Designing a minibinder against a DUF3775 domain-containing protein from Burkholderiales

Target sequence: MYFVKTPAGQQAFKERHADLSPRLRSAFLLFDGSRSLAQVLDSISALGVGKDDILALVTRGWLTAREAEGEGLEQSSAASEADAEVDAASTSRRYQKAYPMAVAITGGLGLKGFRLNLAVEAAMGYEQLAALAPRIRDAAGEKAYGPLHKALFGAEAP

Starting binder sequence: NDDDIAEAYYKEALKVWRRKRRRLRRNGEVEEIARLARLILRVFRRPIRKIKSPKAYRLYRRLRRILT

Co-folded model of the target and the binder:
Amino acid sequence: MYFVKTPAGQQAFKERHADLSPRLRSAFLLFDGSRSLAQVLDSISALGVGKDDILALVTRGWLTAREAEGEGLEQSSAASEADAEVDAASTSRRYQKAYPMAVAITGGLGLKGFRLNLAVEAAMGYEQLAALAPRIRDAAGEKAYGPLHKALFGAEAP
Amino acid sequence: NDDDIAEAYYKEALKVWRRKRRRLRRNGEVEEIARLARLILRVFRRPIRKIKSPKAYRLYRRLRRILT
């Protein structure tokens, strides 16, 4: 049984939500999809955080259960961390470049783009924004969408 | 017509609000309702500011009152 952070949970963590105590914040960080619930509970037992506290995070919508076998890794921990750090930096750069483009494209669609523009504004990271790309393409057309596609999925230039 | 455009945005914003608020309330995500309200108002305000109409401004104020 694996749990992963939700966008709402990441926002609550970033904002230092009052209901996310310092102990719960420490536990929340461990849910990156690479550790099972049992592994996380073992790591946080000294903090006084139990299963009920984790279930409360799930109920709040800050964590969600994932059935997938993690892309669990035969890789060494050091190599896995280095690869993840590089991937995070790459997706962060792509998000920073693509987000204003997506806002501008969907904001220029008038009324038909209202709901899509709202979804783009709500996107808090690369994965959320990339998931919206097919909808943006369908609404804006291939000509307007092209530069955004390159920013999200194109060959790395920066 | 600018007034018709402003009213269309208002109706669409209310439609989104009602659907998403109902879903969030069902899921017990009360704090997300406030976030949704702020997001809708921000996205609504941009096209309304381009429309130079007293009705557009009144629709913005009415929407804010409903969402907050």
């Amino acid at each position: 049984m694996y749990f992963v952070k939700t966008p709402a949970g990441q926002q609550a963590f970033k904002e230092r939500h009052a209901d996310l105590s310092p102990r719960l914040r420490s536990a929340f960080l461990l849910f990156d999809g690479s550790r099972s619930l049992a592994q996380v509970l073992d790591s946080i037992s000294a903090l006084g955080v139990g299963k009920d506290d984790i279930l409360a995070l799930v109920t709040r919508g800050w964590l969600t259960a994932r059935e997938a076998e993690g892309e669990g890794l035969e890789q060494s921990s050091a190599a896995s961390e280095a690869d993840a750090e590089v991937d995070a930096a790459s997706t962060s750069r792509r998000y920073q470049k693509a987000y204003p483009m997506a806002v501008a494209i969907t904001g220029g669609l008038g009324l038909k783009g209202f709901r899509l523009n709202l979804a783009v504004e709500a996107a808090m990271g690369y994965e959320q924004l990339a998931a919206l790309a097919p909808r943006i393409r369908d609404a804006a057309g291939e000509k307007a969408y092209g530069p955004l596609h390159k920013a999200l999925f194109g060959a790395e230039a920066p | 017509n600018d007034d018709d455009i402003a009213e269309a945005y208002y109706k669409e914003a209310l439609k989104v609000w009602r659907r998403k608020r109902r879903r969030l309330r069902r899921n017990g995500e009360v704090e997300e309702i406030a976030r949704l309200a702020r997001l809708i108002l921000r996205v609504f305000r941009r096209p309304i500011r381009k429309i130079k109409s007293p009705k557009a401004y009144r629709l913005y104020r009415r929407l804010r009152r409903i969402l907050t």

All binding outcomes here are computed from predicted structures, and nothing is measured.

Round 1. The binder takes three swaps: valine 16 to tyrosine, glutamate 31 to asparagine and valine 43 to glutamine. The complex is predicted to be about as tight as with the starting design, which remains the incumbent, our best so far. Position 16 keeps the target's Arg115 but trades Phe114 for Leu118. Val43 lies against the target's Phe114, Asn117, Leu118 and Glu121, whereas Gln43 leaves Phe114 and hydrogen-bonds to Asn117 and Glu121. Position 31 makes no lasting contact. The binder shifts, and the new polar bonds may simply offset lost nonpolar packing.

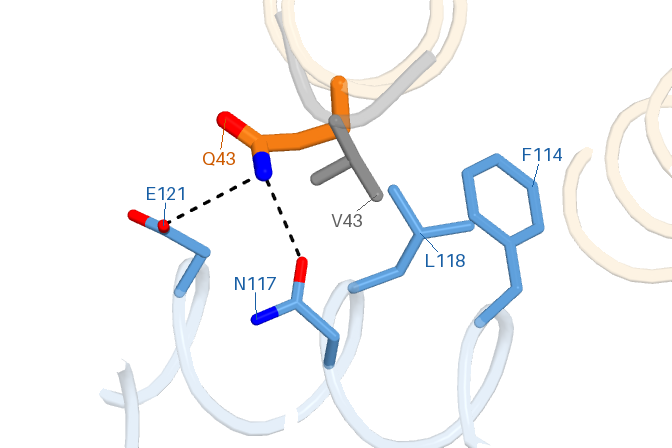
Valine 43 to glutamine, with the old side chain gray, the new one orange, and target Phe114, Asn117, Leu118 and Glu121 blue. Throughout, dashed lines are the polar contacts of just the one model drawn; only those that persist from model to model count as bonds in the text.

Round 2. Swapping tyrosine 9 to alanine, asparagine 27 to tyrosine and arginine 46 to isoleucine is predicted to weaken binding greatly. In the incumbent, Tyr9 rests on the target's Gly110, Leu111 and Phe114 and hydrogen-bonds to the Leu111 backbone. Arg46 forms a salt bridge with target Glu121, while Asn27 has no stable partner. The variant cannot be placed reliably. Losing the ring and the charge could explain this, but their effects are not separated.

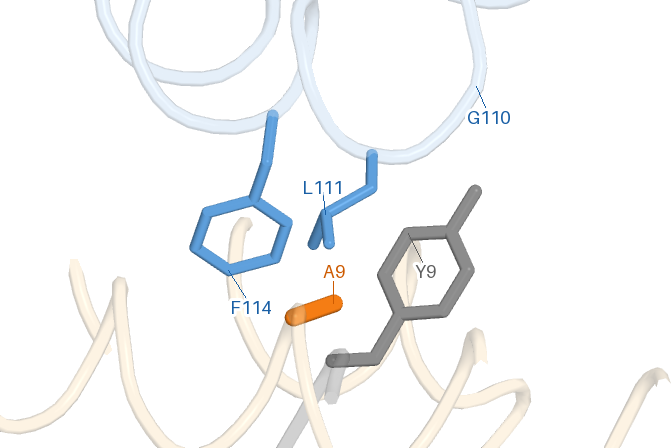
Tyrosine 9 to alanine, overlaid on the earlier pose beside target Gly110, Leu111 and Phe114.

Round 3. Incorporating tyrosine 9 to phenylalanine alone is expected to reduce affinity. The ring survives, but the hydroxyl, the likely partner of the target's Leu111 backbone, is gone, and no dependable binding position emerges. We infer that this design relies on that hydrogen bond to seat its first helix.

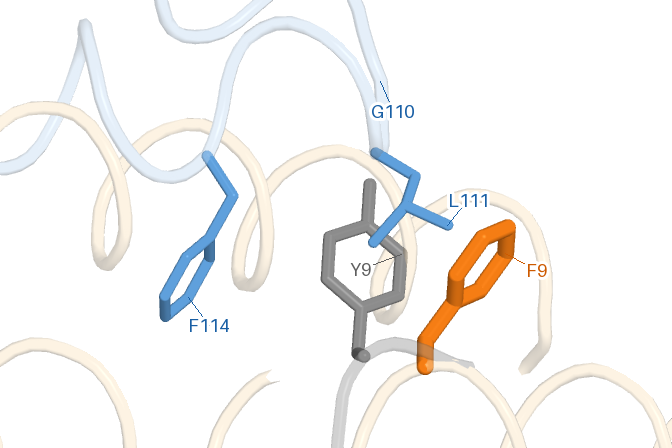
Tyrosine 9 to phenylalanine, overlaid on the earlier pose beside target Gly110, Leu111 and Phe114.

Round 4. With tyrosine 9 to leucine, the modelled complex is much weaker than the incumbent's, and its arrangement is uncertain. Leucine is hydrophobic, but offers the target's Gly110, Leu111 and Phe114 neither a flat ring nor a hydroxyl. Since phenylalanine costs less, aromatic shape probably matters in its own right.

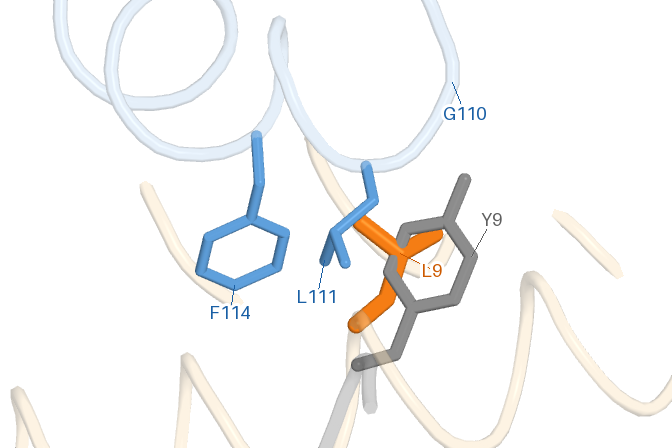
Tyrosine 9 to leucine, overlaid on the earlier pose beside target Gly110, Leu111 and Phe114.

Round 5. In the computation, isoleucine 40 to methionine with arginine 42 to glycine weakens binding sharply. The incumbent's Ile40 sits against target Leu118 and its Arg42 pairs with target Glu121, but the variant's contacts cannot be read with confidence. Glycine removes a charge and may loosen the second helix, while flexible methionine may pack less firmly. Either could be responsible.

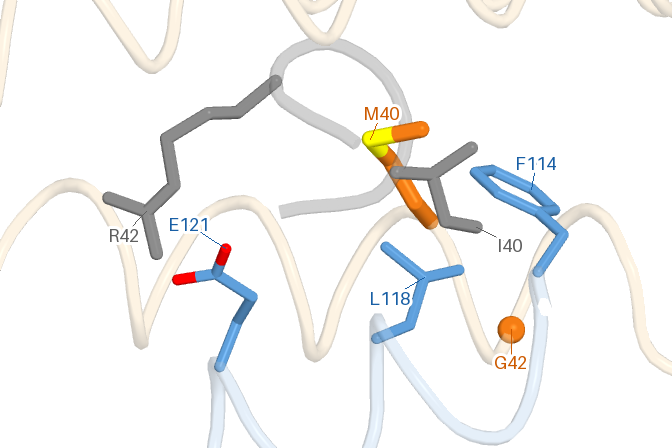
Isoleucine 40 to methionine and arginine 42 to glycine, with target Phe114, Leu118 and Glu121.

Round 6. Incorporating glutamate 31 to arginine and glutamate 32 to aspartate leaves predicted affinity about the same, so the incumbent stays. Neither position holds onto the target before or after, which may be why even a charge reversal is tolerated.

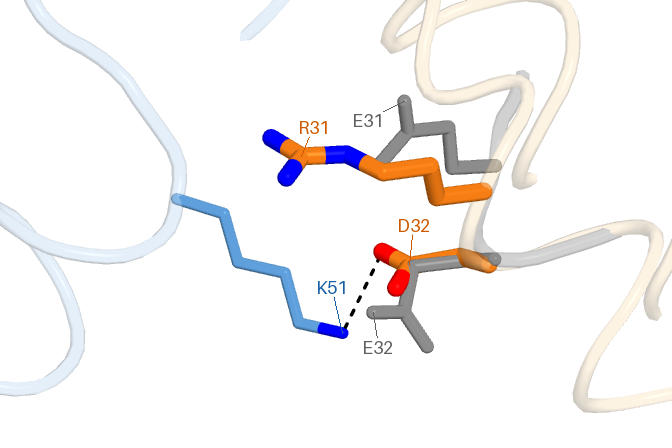
Glutamate 31 to arginine and glutamate 32 to aspartate, with target Lys51 and the old binder overlaid on the new pose.

Round 7. The arginine 42 to asparagine variant is predicted to bind about as tightly as the incumbent and is not kept. The salt bridge to target Glu121 dwindles to a glancing contact. Elsewhere, binder Arg35 reaches target Met124, and binder Leu39 leaves target Leu118. This bridge appears dispensable, so its loss alone is unlikely to explain round 5.

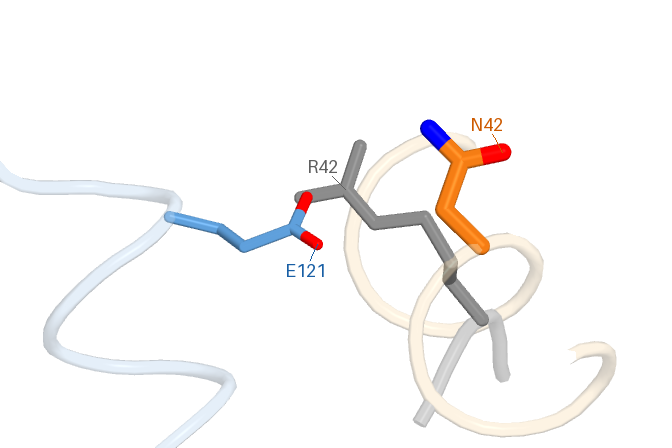
Arginine 42 to asparagine, with target Glu121.

Round 8. Swapping alanine 8 to glutamate is predicted to leave binding essentially unchanged. Ala8 only grazes the target's Leu111, and the longer Glu8 lies against it, but binder Leu39 loses target Leu118. An added contact need not be a net gain, and the incumbent stands.

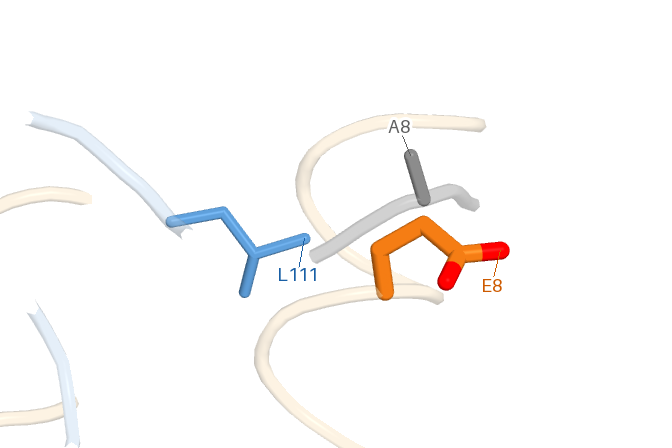
Alanine 8 to glutamate, with target Leu111.

Round 9. Incorporating glutamate 32 to phenylalanine is expected to reduce affinity greatly. Glu32 has no regular target partner, and the variant has no trustworthy placement, so contacts do not explain the loss. Aspartate is tolerated here in round 6, which hints at a preference for an acidic or polar side chain.

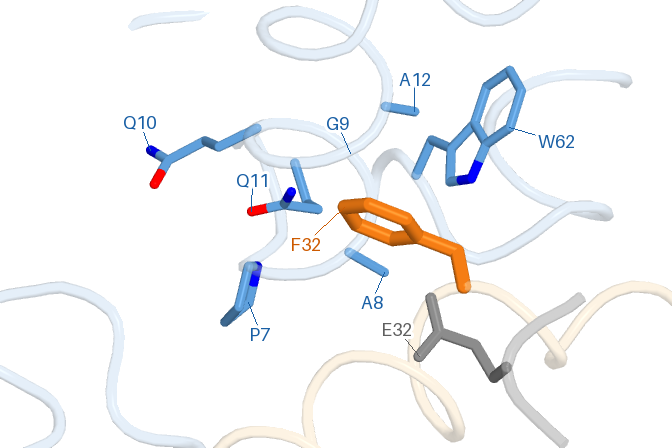
Glutamate 32 to phenylalanine, overlaid on the earlier pose with target Pro7 through Ala12 and Trp62.

Round 10. With arginine 35 to asparagine, the modelled complex is about as tight as the incumbent's. Neither side chain engages the target consistently, which fits the neutral result. We continue with the starting design.

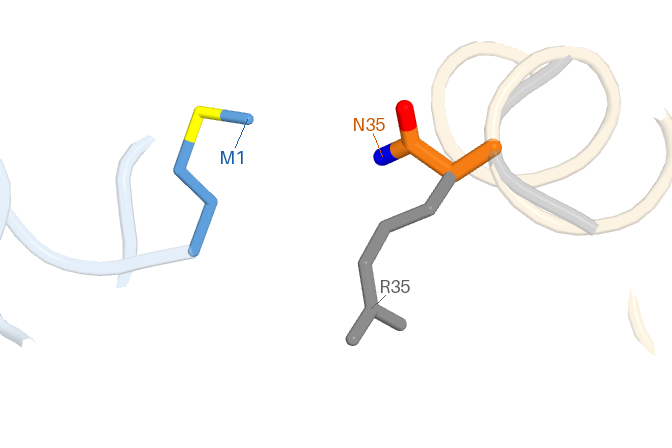
Arginine 35 to asparagine, with target Met1 and the old binder overlaid on the new pose.

Round 11. Swapping arginine 19 to glutamate is predicted to strengthen binding, and the variant becomes the incumbent. Arg19 puts a positive charge near the target's Arg115, whereas Glu19 forms a salt bridge with it. Although binder Glu12 stops packing against that arginine, turning repulsion into attraction is the likely source of the gain, and here a single swap earns the credit.

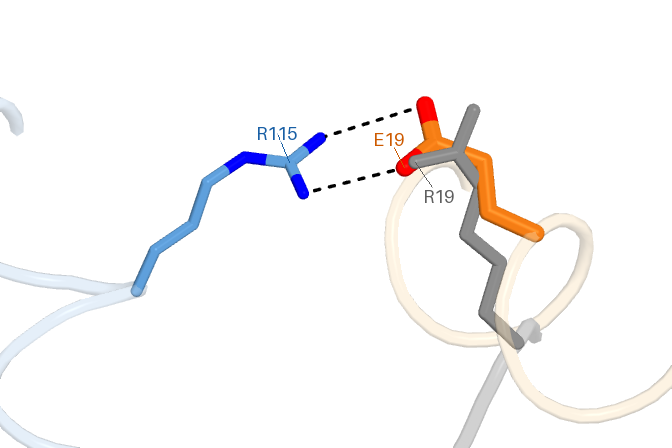
Arginine 19 to glutamate, with target Arg115.

Round 12. Incorporating tyrosine 9 to phenylalanine, arginine 46 to lysine, proline 47 to glutamine and arginine 49 to glutamate is expected to boost affinity, and all four carry forward. Phe9 keeps the target's Gly110, Leu111 and Phe114 without the backbone hydrogen bond. Lys46 retains the bridge to target Glu121 but drops arginine's hydrogen bond to Asn117, a target residue that binder Val43 also leaves. Position 49 stays unengaged. The binder shifts, and Gln47 hydrogen-bonds to the backbone of target Gly107, where proline had no steady hold. Binder Lys50 joins it. These bonds, perhaps with a more regular helix once proline is gone, may make up for the hydroxyl missed in round 3, though no swap is isolated.

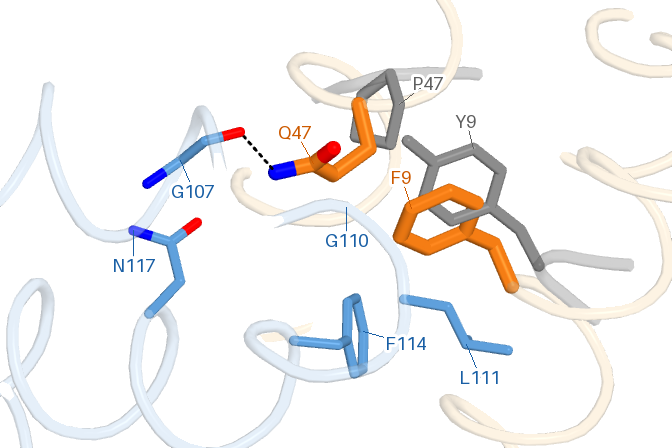
Tyrosine 9 to phenylalanine and proline 47 to glutamine, with target Gly107, Gly110, Leu111, Phe114 and Asn117.

Round 13. The variant with asparagine 1 to serine, lysine 11 to arginine and isoleucine 66 to arginine is predicted to bind more tightly than the incumbent and replaces it. None of these positions touches the target consistently in either design, so the contacts leave the gain unexplained.

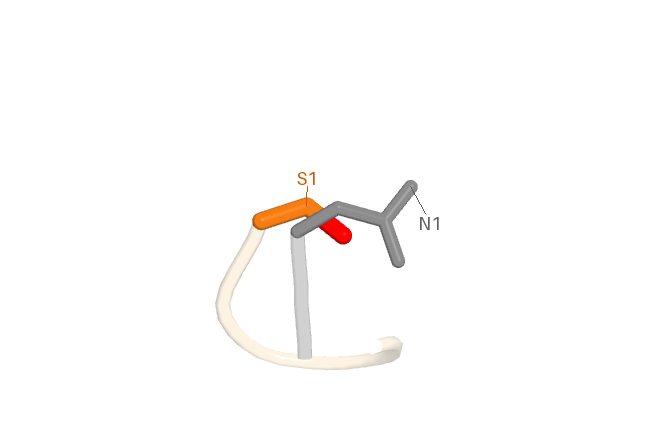
Asparagine 1 to serine, with no target residue near enough to draw.

Round 14. In the computation, isoleucine 5 to glutamate with leucine 39 to isoleucine strengthens binding, and both are kept. Position 5 has no lasting contact either way. Leu39 meets the target's Leu118, Glu121 and Ala122, while Ile39 meets only Ala122. However, binder Arg35 now hydrogen-bonds to the backbone of target Ala122 and lies against Met124. Isoleucine's different branching may let this stretch of helix settle better, but Glu5 could also contribute.

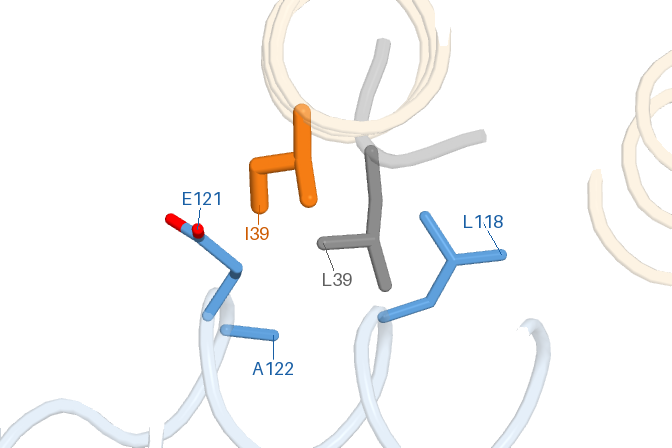
Leucine 39 to isoleucine, with target Leu118, Glu121 and Ala122.

Round 15. Incorporating phenylalanine 9 to tyrosine, leucine 36 to alanine, lysine 46 to arginine and glutamine 47 to alanine lowers predicted affinity, so the incumbent stays. Tyr9 keeps the ring contacts and adds hydrogen bonds to the backbone of target Gly110 and Leu111, and Arg46 preserves the bridge to target Glu121. Yet Ala47 loses the bond to target Gly107, and the binder moves. That loss may outweigh the new bonds. Shrinking position 36, which has no steady target partner, might also disturb the binder's own packing.

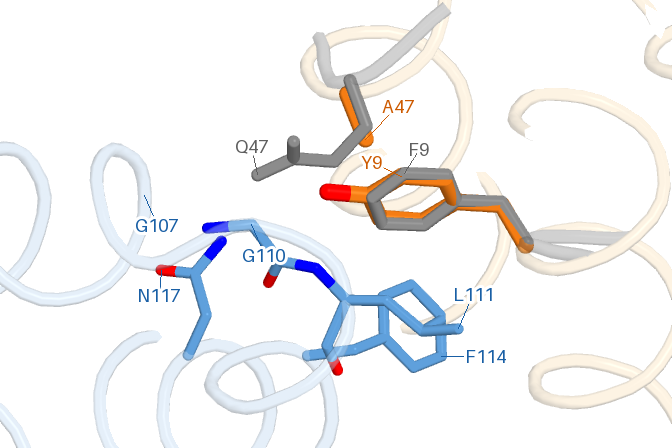
Phenylalanine 9 to tyrosine and glutamine 47 to alanine, with target Gly107, Gly110, Leu111, Phe114 and Asn117.

Round 16. With serine 53 to valine and proline 54 to glutamate, the modelled complex is far weaker than the incumbent's. Neither original loop residue engages the target. In the altered pose, Val53 brushes the target's Leu111, Phe114 and Arg115, and Glu54 brushes Leu111. Serine followed by proline often starts a helix, so replacing the pair may unsettle the turn into the binder's third helix.

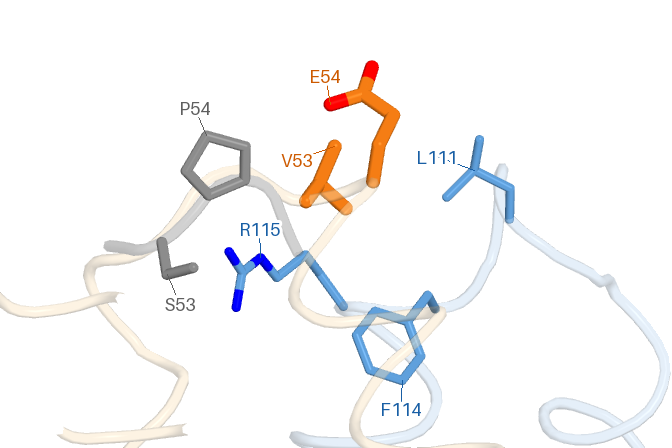
Serine 53 to valine and proline 54 to glutamate, with target Leu111, Phe114 and Arg115 and the old binder overlaid on the new pose.

Round 17. Swapping alanine 13 to glycine, glutamate 19 to alanine and glutamate 29 to alanine is predicted to weaken binding. Without its methyl group, position 13 scarcely reaches target Phe114, and Ala19 gives up the bridge to target Arg115. Position 29 remains unengaged. A new contact between binder Ala8 and target Leu111 apparently cannot compensate. The result agrees with round 11, although glycine may share the blame.

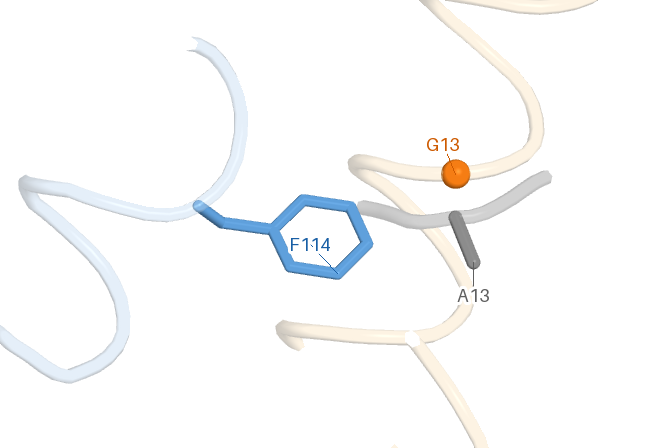
Alanine 13 to glycine, with target Phe114.

The best design overall comes from round 14, carries the swaps of rounds 11 through 14, and is predicted to bind far better than the start.

Final binder sequence: SDDDEAEAFYREALKVWREKRRRLRRNGEVEEIARLARIILRVFRKQIEKIKSPKAYRLYRRLRRRLT

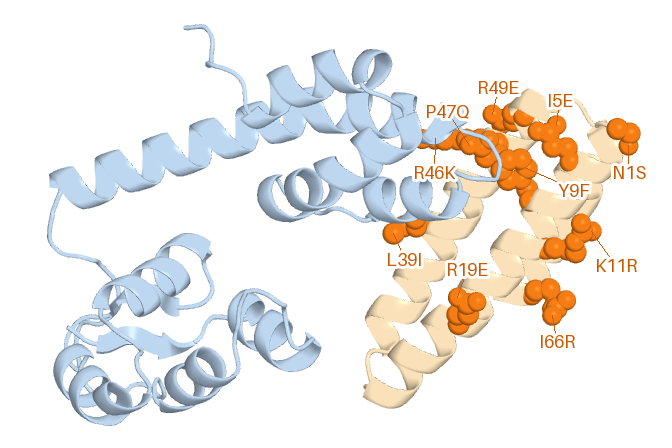
The final complex, with the target pale blue, the binder pale orange and side chains that differ from the start as orange spheres.

What does this target want? The predictions favor two helices covering its Leu111, Phe114, Leu118 and Ala122 with nonpolar side chains: an aromatic ring at binder position 9, along with Ala13, Val16, Ile39, Ile40 and Val43. Tyrosine is preferred at 9 in the starting context, while phenylalanine serves in designs where Gln47 and Lys50 bond to the target's Gly107 backbone.

Around that patch, they favor complementary charge. Binder Glu19 and Glu12 face target Arg115, and binder Lys46 and the more replaceable Arg42 face target Glu121, while binder Arg35 adds a bond to the backbone of target Ala122. They argue against a nonaromatic residue at binder position 9, a positive charge at 19 and phenylalanine at 32. More tentatively, because the swaps come in groups, they discourage glycine in the contacting helices and replacement of the binder's Ser53 and Pro54.